The target is a transcriptional regulator from Methanimicrococcus, possibly a single domain of it.

Target sequence: MEELAGFVNGSVNRRKVLEILESKGATEPKRVAKIARLIPSATNKILQELEENGLVQKTADGKVELSADGKIIIDYTRAL

Starting binder sequence: SNSAFLALASTPDDRKIFRMIRELARAAKRQGYSDRAEIERRTLRLVLRMEPNLSGEEKARAKEMIKAVVADELA

Structure prediction before any mutation:
């Protein structure tokens, strides 16, 4: 499996967080946790991993959103 | 074009890389990118993230595949 695609598709929770951001756009981390049904600390760790891999970025107002690469990758991985 | 693909992609691994490139370029177009150089740059960055262990020769072939694919997609 391709490394970045496996990183995305190999975790139900990483995939879920990415899909929430695709659907909602820029969203507060607490709201992401609520929608994903995850505890906040687990959500923050996932968001940090996604940011470190260039798929998510922080906005100036403290929300998180898909980066341009994140939008491309979630679209790409959906067809796998 | 397919002729450039056949000249550059002679192995199963080359065919995998070609499919990856094509689908990444198409995804970039769907996201609204229309500039050839920008799509090439983003596609290359993502290919290298997907395949971090490519040799220098494999990277060179991937760059040539990207040029051909992006030209075809934007034609």
């Amino acid at each position: 499996m391709e490394e970045l695609a496996g990183f995305v598709n190999g975790s139900v929770n990483r995939r879920k967080v990415l899909e929430i951001l695709e659907s909602k756009g820029a969203t507060e981390p607490k709201r992401v946790a609520k929608i994903a049904r995850l505890i906040p600390s687990a959500t923050n760790k996932i968001l940090q991993e996604l940011e470190e891999n260039g798929l998510v970025q922080k906005t100036a107002d403290g929300k998180v959103e898909l980066s341009a690469d994140g939008k491309i990758i979630i679209d790409y991985t959906r067809a796998l | 074009s397919n002729s450039a693909f056949l000249a550059l992609a002679s192995t199963p691994d080359d065919r995998k890389i070609f499919r990856m490139i094509r689908e990444l370029a198409r995804a970039a177009k769907r996201q609204g990118y229309s500039d050839r150089a920008e799509i090439e740059r983003r596609t290359l960055r993502l290919v290298l993230r997907m395949e971090p262990n490519l040799s220098g020769e494999e990277k060179a072939r991937a760059k040539e595949m990207i040029k051909a694919v992006v030209a075809d997609e934007l034609a």

All structures and outcomes here are computed, with each edit's effect inferred from a predicted interface rather than measured.

What does R49H do in the binder's third helix, where arginine lies against target N53 and hydrogen-bonds to its backbone?

Result: Predicted binding is about the same, so the starting sequence remains the working design. Histidine touches target L4 and N53 without the hydrogen bond, which suggests that bond is dispensable.

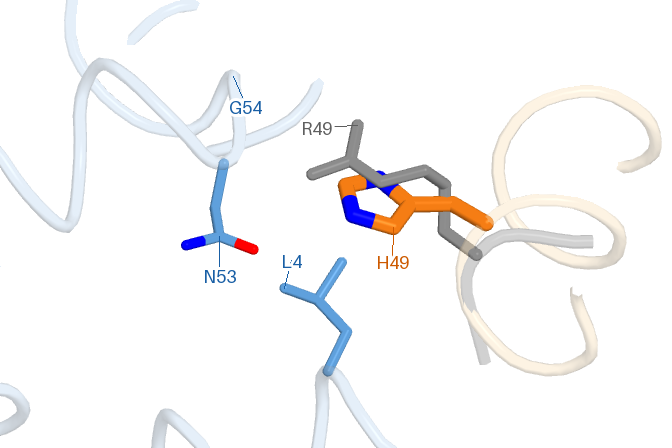
R49H with target L4, N53 and G54; close-ups show the old side chain in gray, the new one in orange and target residues in blue. Throughout, dashed lines are the polar contacts of just the one model drawn; the text goes by what most predictions agree on, which may be fewer bonds.

How does R30F fare in the second helix, where arginine forms a salt bridge with target D75?

Result: The modelled binding hardly changes, and the edit is dropped. Phenylalanine finds no lasting partner, and the binder shifts: its E23 and L24 move from target Y76 to I72, and its R49 gains a backbone hydrogen bond with target L4. These contacts may offset the lost bridge.

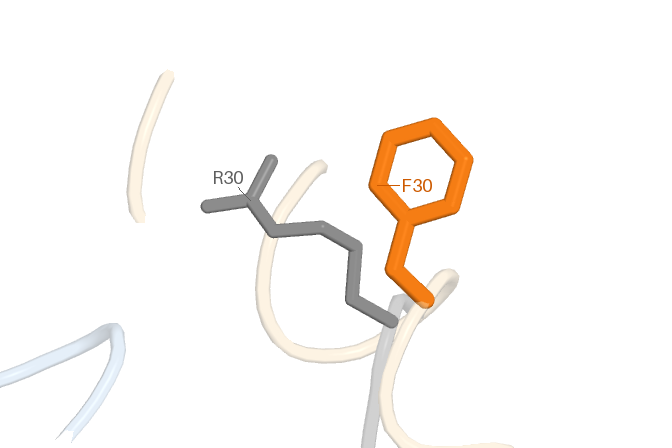
R30F, with the old binder laid onto the new pose and no target residue close enough to draw.

Binder M20, in the second helix, rests against target Y76. What happens with M20L?

Result: The edit is predicted to weaken binding and is not kept. The variant cannot be placed reliably on the target. Branched leucine may fit less easily than flexible methionine.

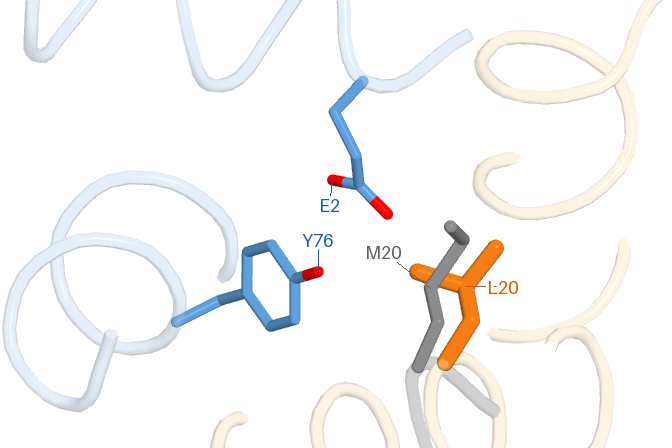
M20L with target E2 and Y76.

What about M20Y, which swaps the same methionine beside target Y76 for an aromatic ring?

Result: Weaker binding is predicted again, and M20 stays. The binder's placement is uncertain, but a rigid ring may be hard to accommodate here.

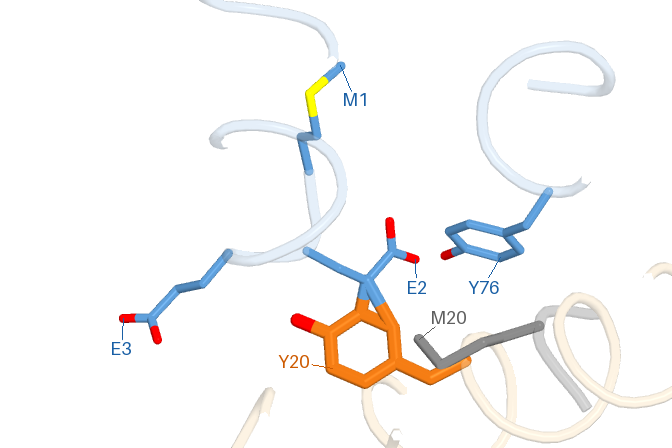
M20Y with target M1, E2, E3 and Y76.

One helical turn along, binder L24 also contacts target Y76. What does L24M do?

Result: This variant is predicted to weaken binding and is set aside. No dependable complex emerges. Methionine is also hydrophobic, so leucine's particular shape may matter.

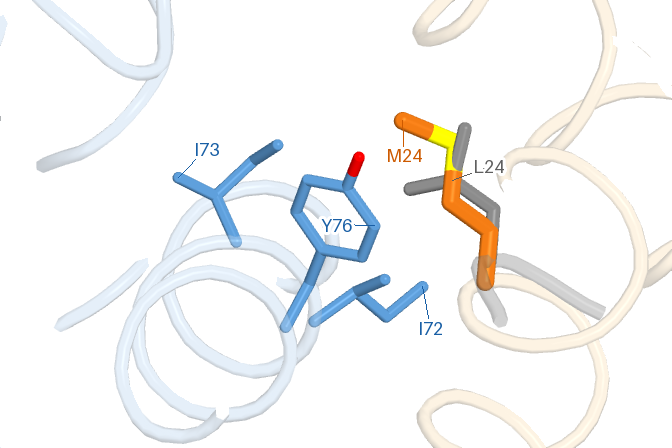
L24M with target I72, I73 and Y76.

How does L24P, putting proline in place of that contact with target Y76, compare?

Result: Predicted binding falls sharply, so leucine stays. The docking is unresolved. Proline lacks a backbone NH and probably distorts the helix as well as removing leucine's packing.

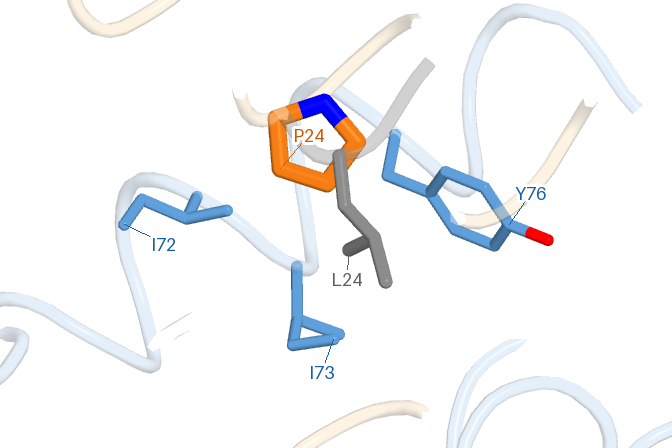
L24P laid onto the earlier design's pose, with target I72, I73 and Y76.

What follows from L24Q, which trades the leucine against target Y76 for a neutral polar side chain?

Result: The edit is predicted to weaken binding greatly and is discarded. There is no trustworthy arrangement to inspect, but an amide is probably costly to bury in a hydrophobic spot.

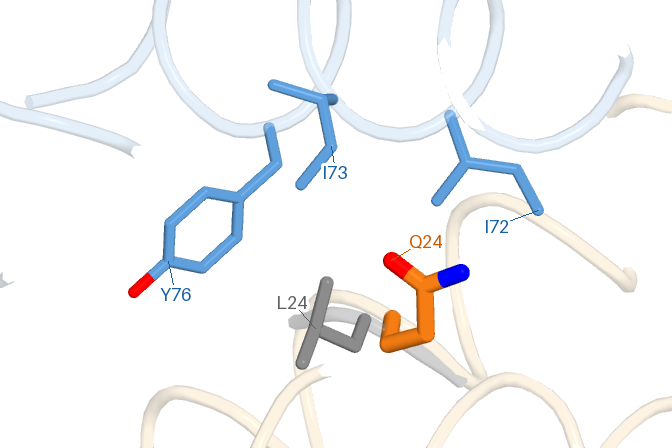
L24Q laid onto the earlier design's pose, with target I72, I73 and Y76.

In the third helix, binder R45 forms a salt bridge with target D69. What does R45K change?

Result: It is predicted to strengthen binding, and this variant becomes the working design. Lysine keeps the bridge and also lies against D69, suggesting that its slimmer side chain brings the same charge with a closer fit.

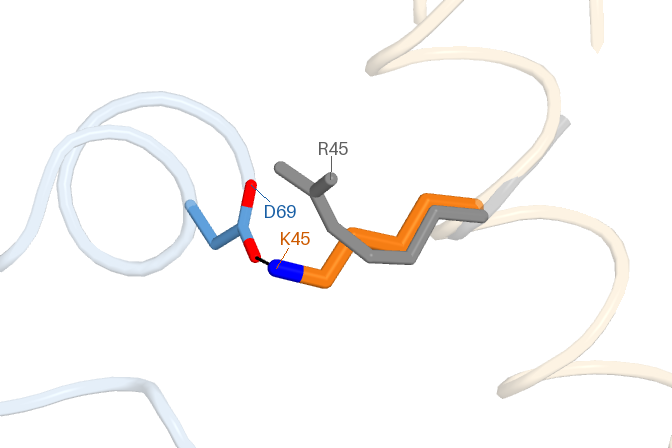
R45K with target D69.

Its neighbour, binder L46, nestles against target D69, I72 and I73. How does L46I fare?

Result: Little changes in predicted binding, and L46 is retained. Isoleucine touches the same residues, although a few contacts elsewhere disappear, including the hydrogen bond from binder R49 to the side chain of target N53. Either hydrophobic shape seems to serve.

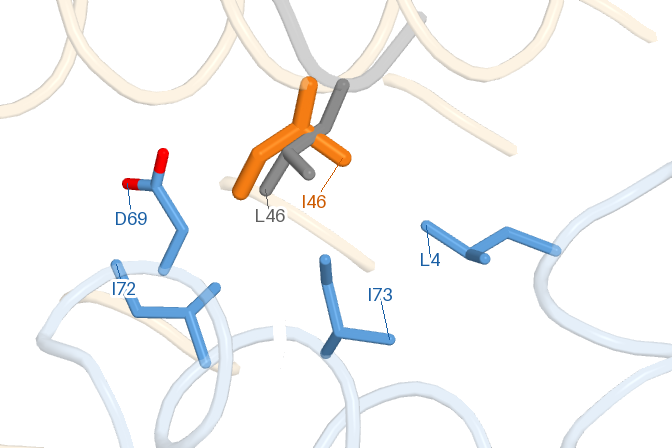
L46I with target L4, D69, I72 and I73.

What does L24K do, bringing a positive charge to the binder position that contacts target Y76?

Result: Much weaker binding is predicted, and the edit is dropped. The variant has no well-defined placement. As with glutamine, a polar group probably suits this hydrophobic site poorly.

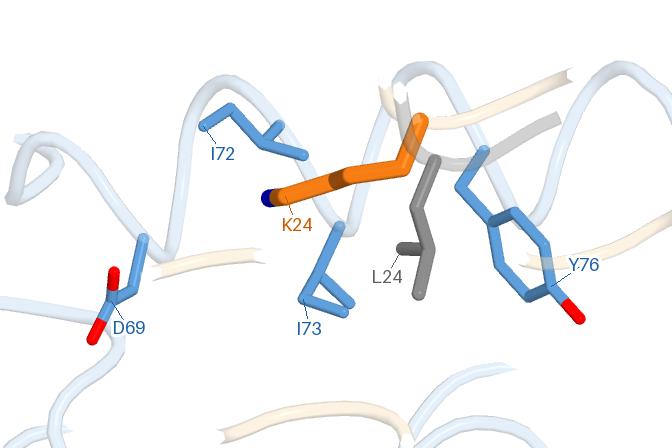
L24K laid onto the earlier design's pose, with target D69, I72, I73 and Y76.

In the working design, binder Q31 touches target K71 and D75, while binder R49 touches target L4 and hydrogen-bonds to N53. What do Q31N and R49K do together?

Result: Predicted binding holds about level, and neither is kept. Asparagine still touches K71 and hydrogen-bonds to D75. Lysine keeps L4 and the bond to the N53 backbone, trading the side-chain bond for a salt bridge with target D69. These exchanges may balance, though the edits' separate effects are unknown.

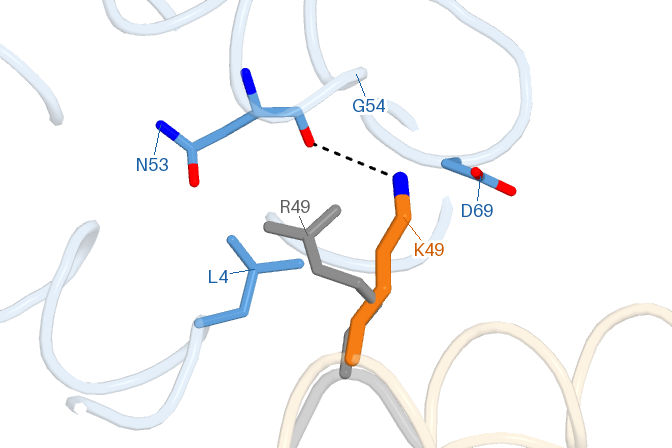
R49K with target L4, N53, G54 and D69.

Binder E51, in a loop, only grazes target M1 and E2. What comes of E51M?

Result: The edit makes no appreciable difference to predicted binding and is left out. Methionine settles against target M1, but a contact at the chain's probably mobile tip may be worth little.

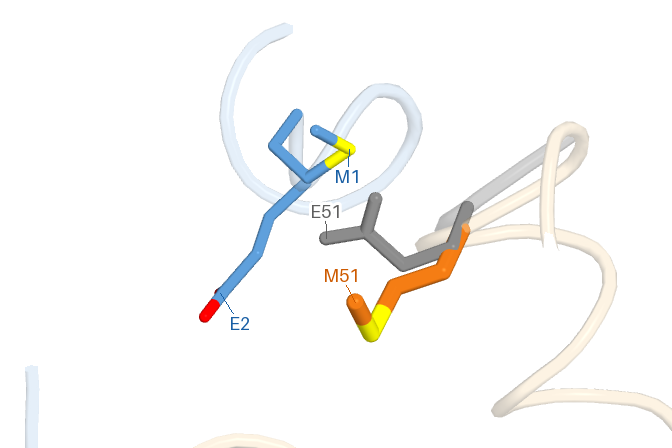
E51M with target M1 and E2.

Binder M50, late in the third helix, touches target E2, L4, A5 and Y76 and shares a backbone hydrogen bond with E3. What does M50Q do?

Result: It is predicted to strengthen binding greatly and joins R45K in the working design. Glutamine keeps the E2 contact and the E3 bond, and adds hydrogen bonds to E2 and the backbone of L4 and A5. Its amide plausibly satisfies exposed polar groups at the start of the target's first helix.

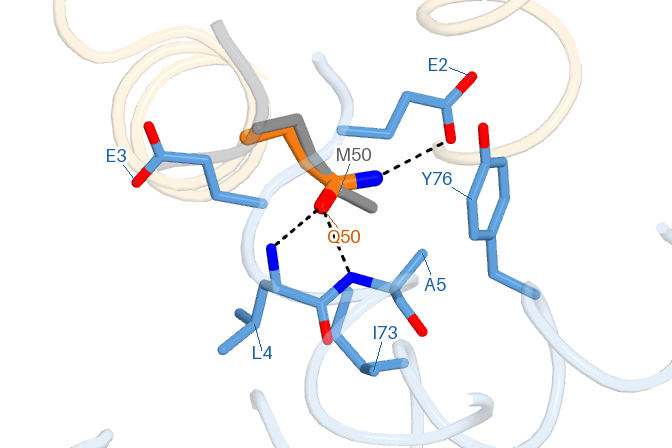
M50Q with target E2, E3, L4, A5, I73 and Y76.

Binder M20 now touches target E2 as well as Y76. How does M20Q fare?

Result: Binding is predicted to stay much the same, and methionine remains. Glutamine keeps E2 but loses Y76. Given the leucine and tyrosine variants, an unbranched, flexible shape may matter more than hydrophobicity, although those were tried in an earlier design.

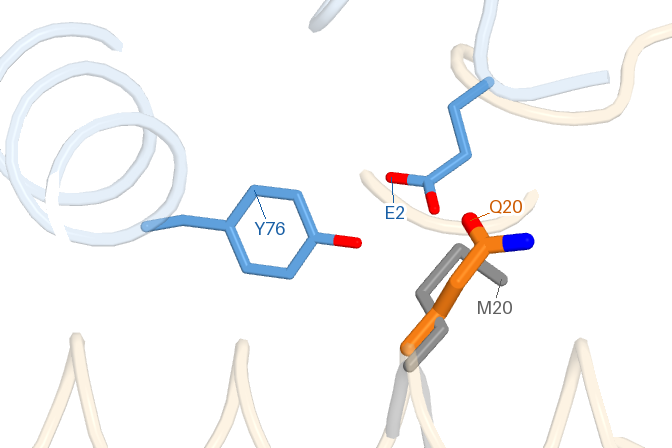
M20Q with target E2 and Y76.

Binder D13, early in the second helix, has no persistent contact with the target. What does D13I do?

Result: The variant is predicted to weaken binding severely and is rejected. Isoleucine makes no lasting contact either, yet binder M20 loses target E2, and binder Q50 loses its hydrogen bonds to E2 and E3. The effect looks indirect: aspartate may stabilize the start of its helix and so help position the interface.

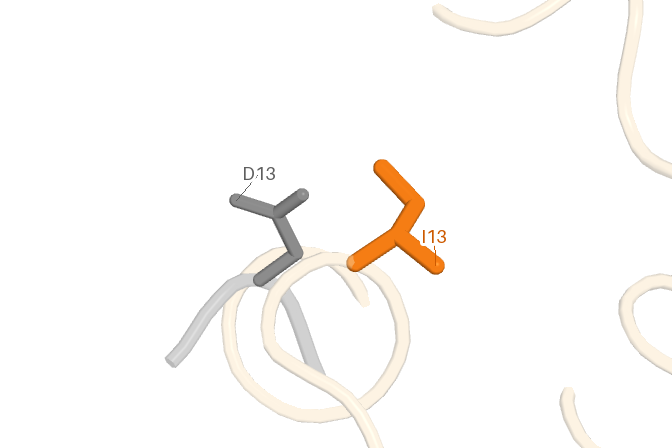
D13I, with no target residue close enough to draw.

Binder Y33, in a loop, touches target I72, and binder Q50 hydrogen-bonds along target E2 to A5. What happens with Y33F and Q50M together?

Result: Stronger binding is predicted, and both edits enter the working design. Phenylalanine reaches target A68 as well as I72. Methionine gives up the hydrogen bonds and lies against target E2 and Y76, while binder Q31 gains a hydrogen bond to target E22. Losing the tyrosine hydroxyl may let the ring sit more snugly, but neither edit can be credited alone, and the contacts do not explain why methionine now fares well.

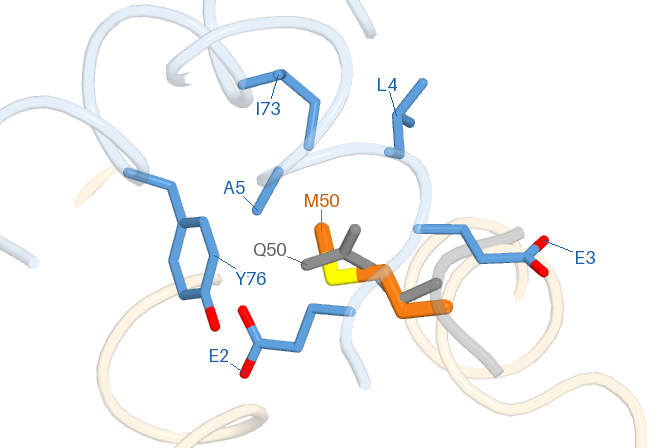
Q50M with target E2, E3, L4, A5, I73 and Y76.

In the binder's second helix, E23 contacts target Y76 and A28 contacts target I72. What do E23D and A28V do together?

Result: Predicted binding is essentially unchanged, so neither is adopted. Each new residue keeps the old one's partner. Binder M50 regains target E3 and L4 while binder Q31 loses target E22, among other shifts that may cancel out.

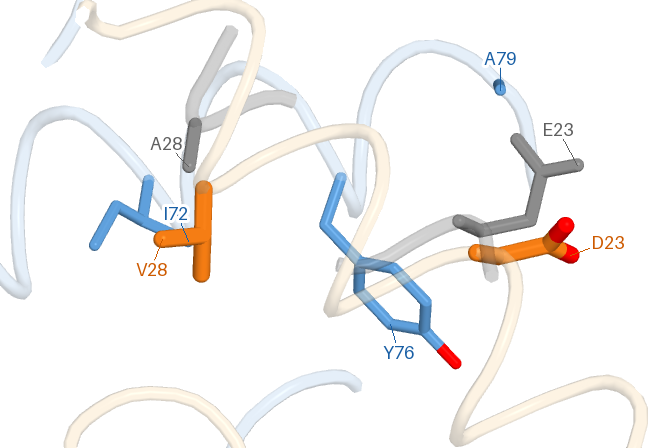
E23D and A28V with target I72, Y76 and A79.

The best design overall is the Y33F and Q50M variant. With position 50 back to methionine, it differs from the start only by Y33F and R45K. Its interface is modelled with confidence, and it is predicted to bind far more strongly than the starting design.

Final binder sequence: SNSAFLALASTPDDRKIFRMIRELARAAKRQGFSDRAEIERRTLKLVLRMEPNLSGEEKARAKEMIKAVVADELA

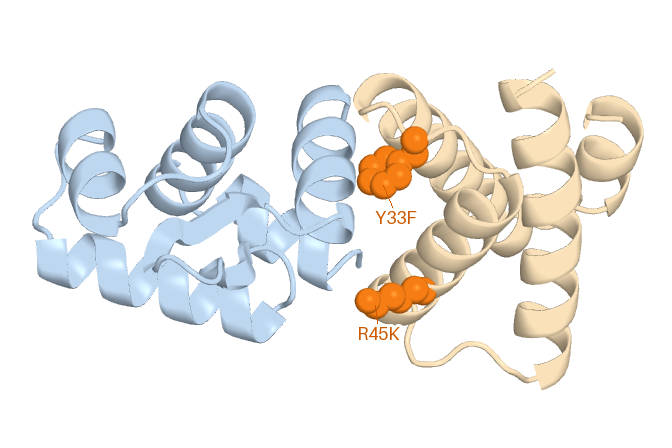
The whole final complex, with the target pale blue, the binder pale orange and side chains that differ from the start as orange spheres.

The predictions favor a binder that covers target I72, I73 and Y76 with hydrophobic side chains: leucine at binder position 24, leucine or isoleucine at 46, and small residues at 27 and 28. Phenylalanine at 33 extends this cover to target A68, though it was tried only in a pair.

Around that patch, the favored design meets target D69 with R42 and K45, lysine doing better than arginine at 45. Binder R30 and Q31 meet target D75, but they and R49 appear more tolerant of change. Near the target's N-terminus, the predictions favor unbranched, flexible side chains, methionine or glutamine, at binder positions 20 and 50. The better choice at 50 may depend on the rest of the sequence.

The predictions argue against replacing binder L24, above all with proline or a polar residue, and against leucine or tyrosine at 20. They also favor keeping D13, which seems to support the interface without being part of it.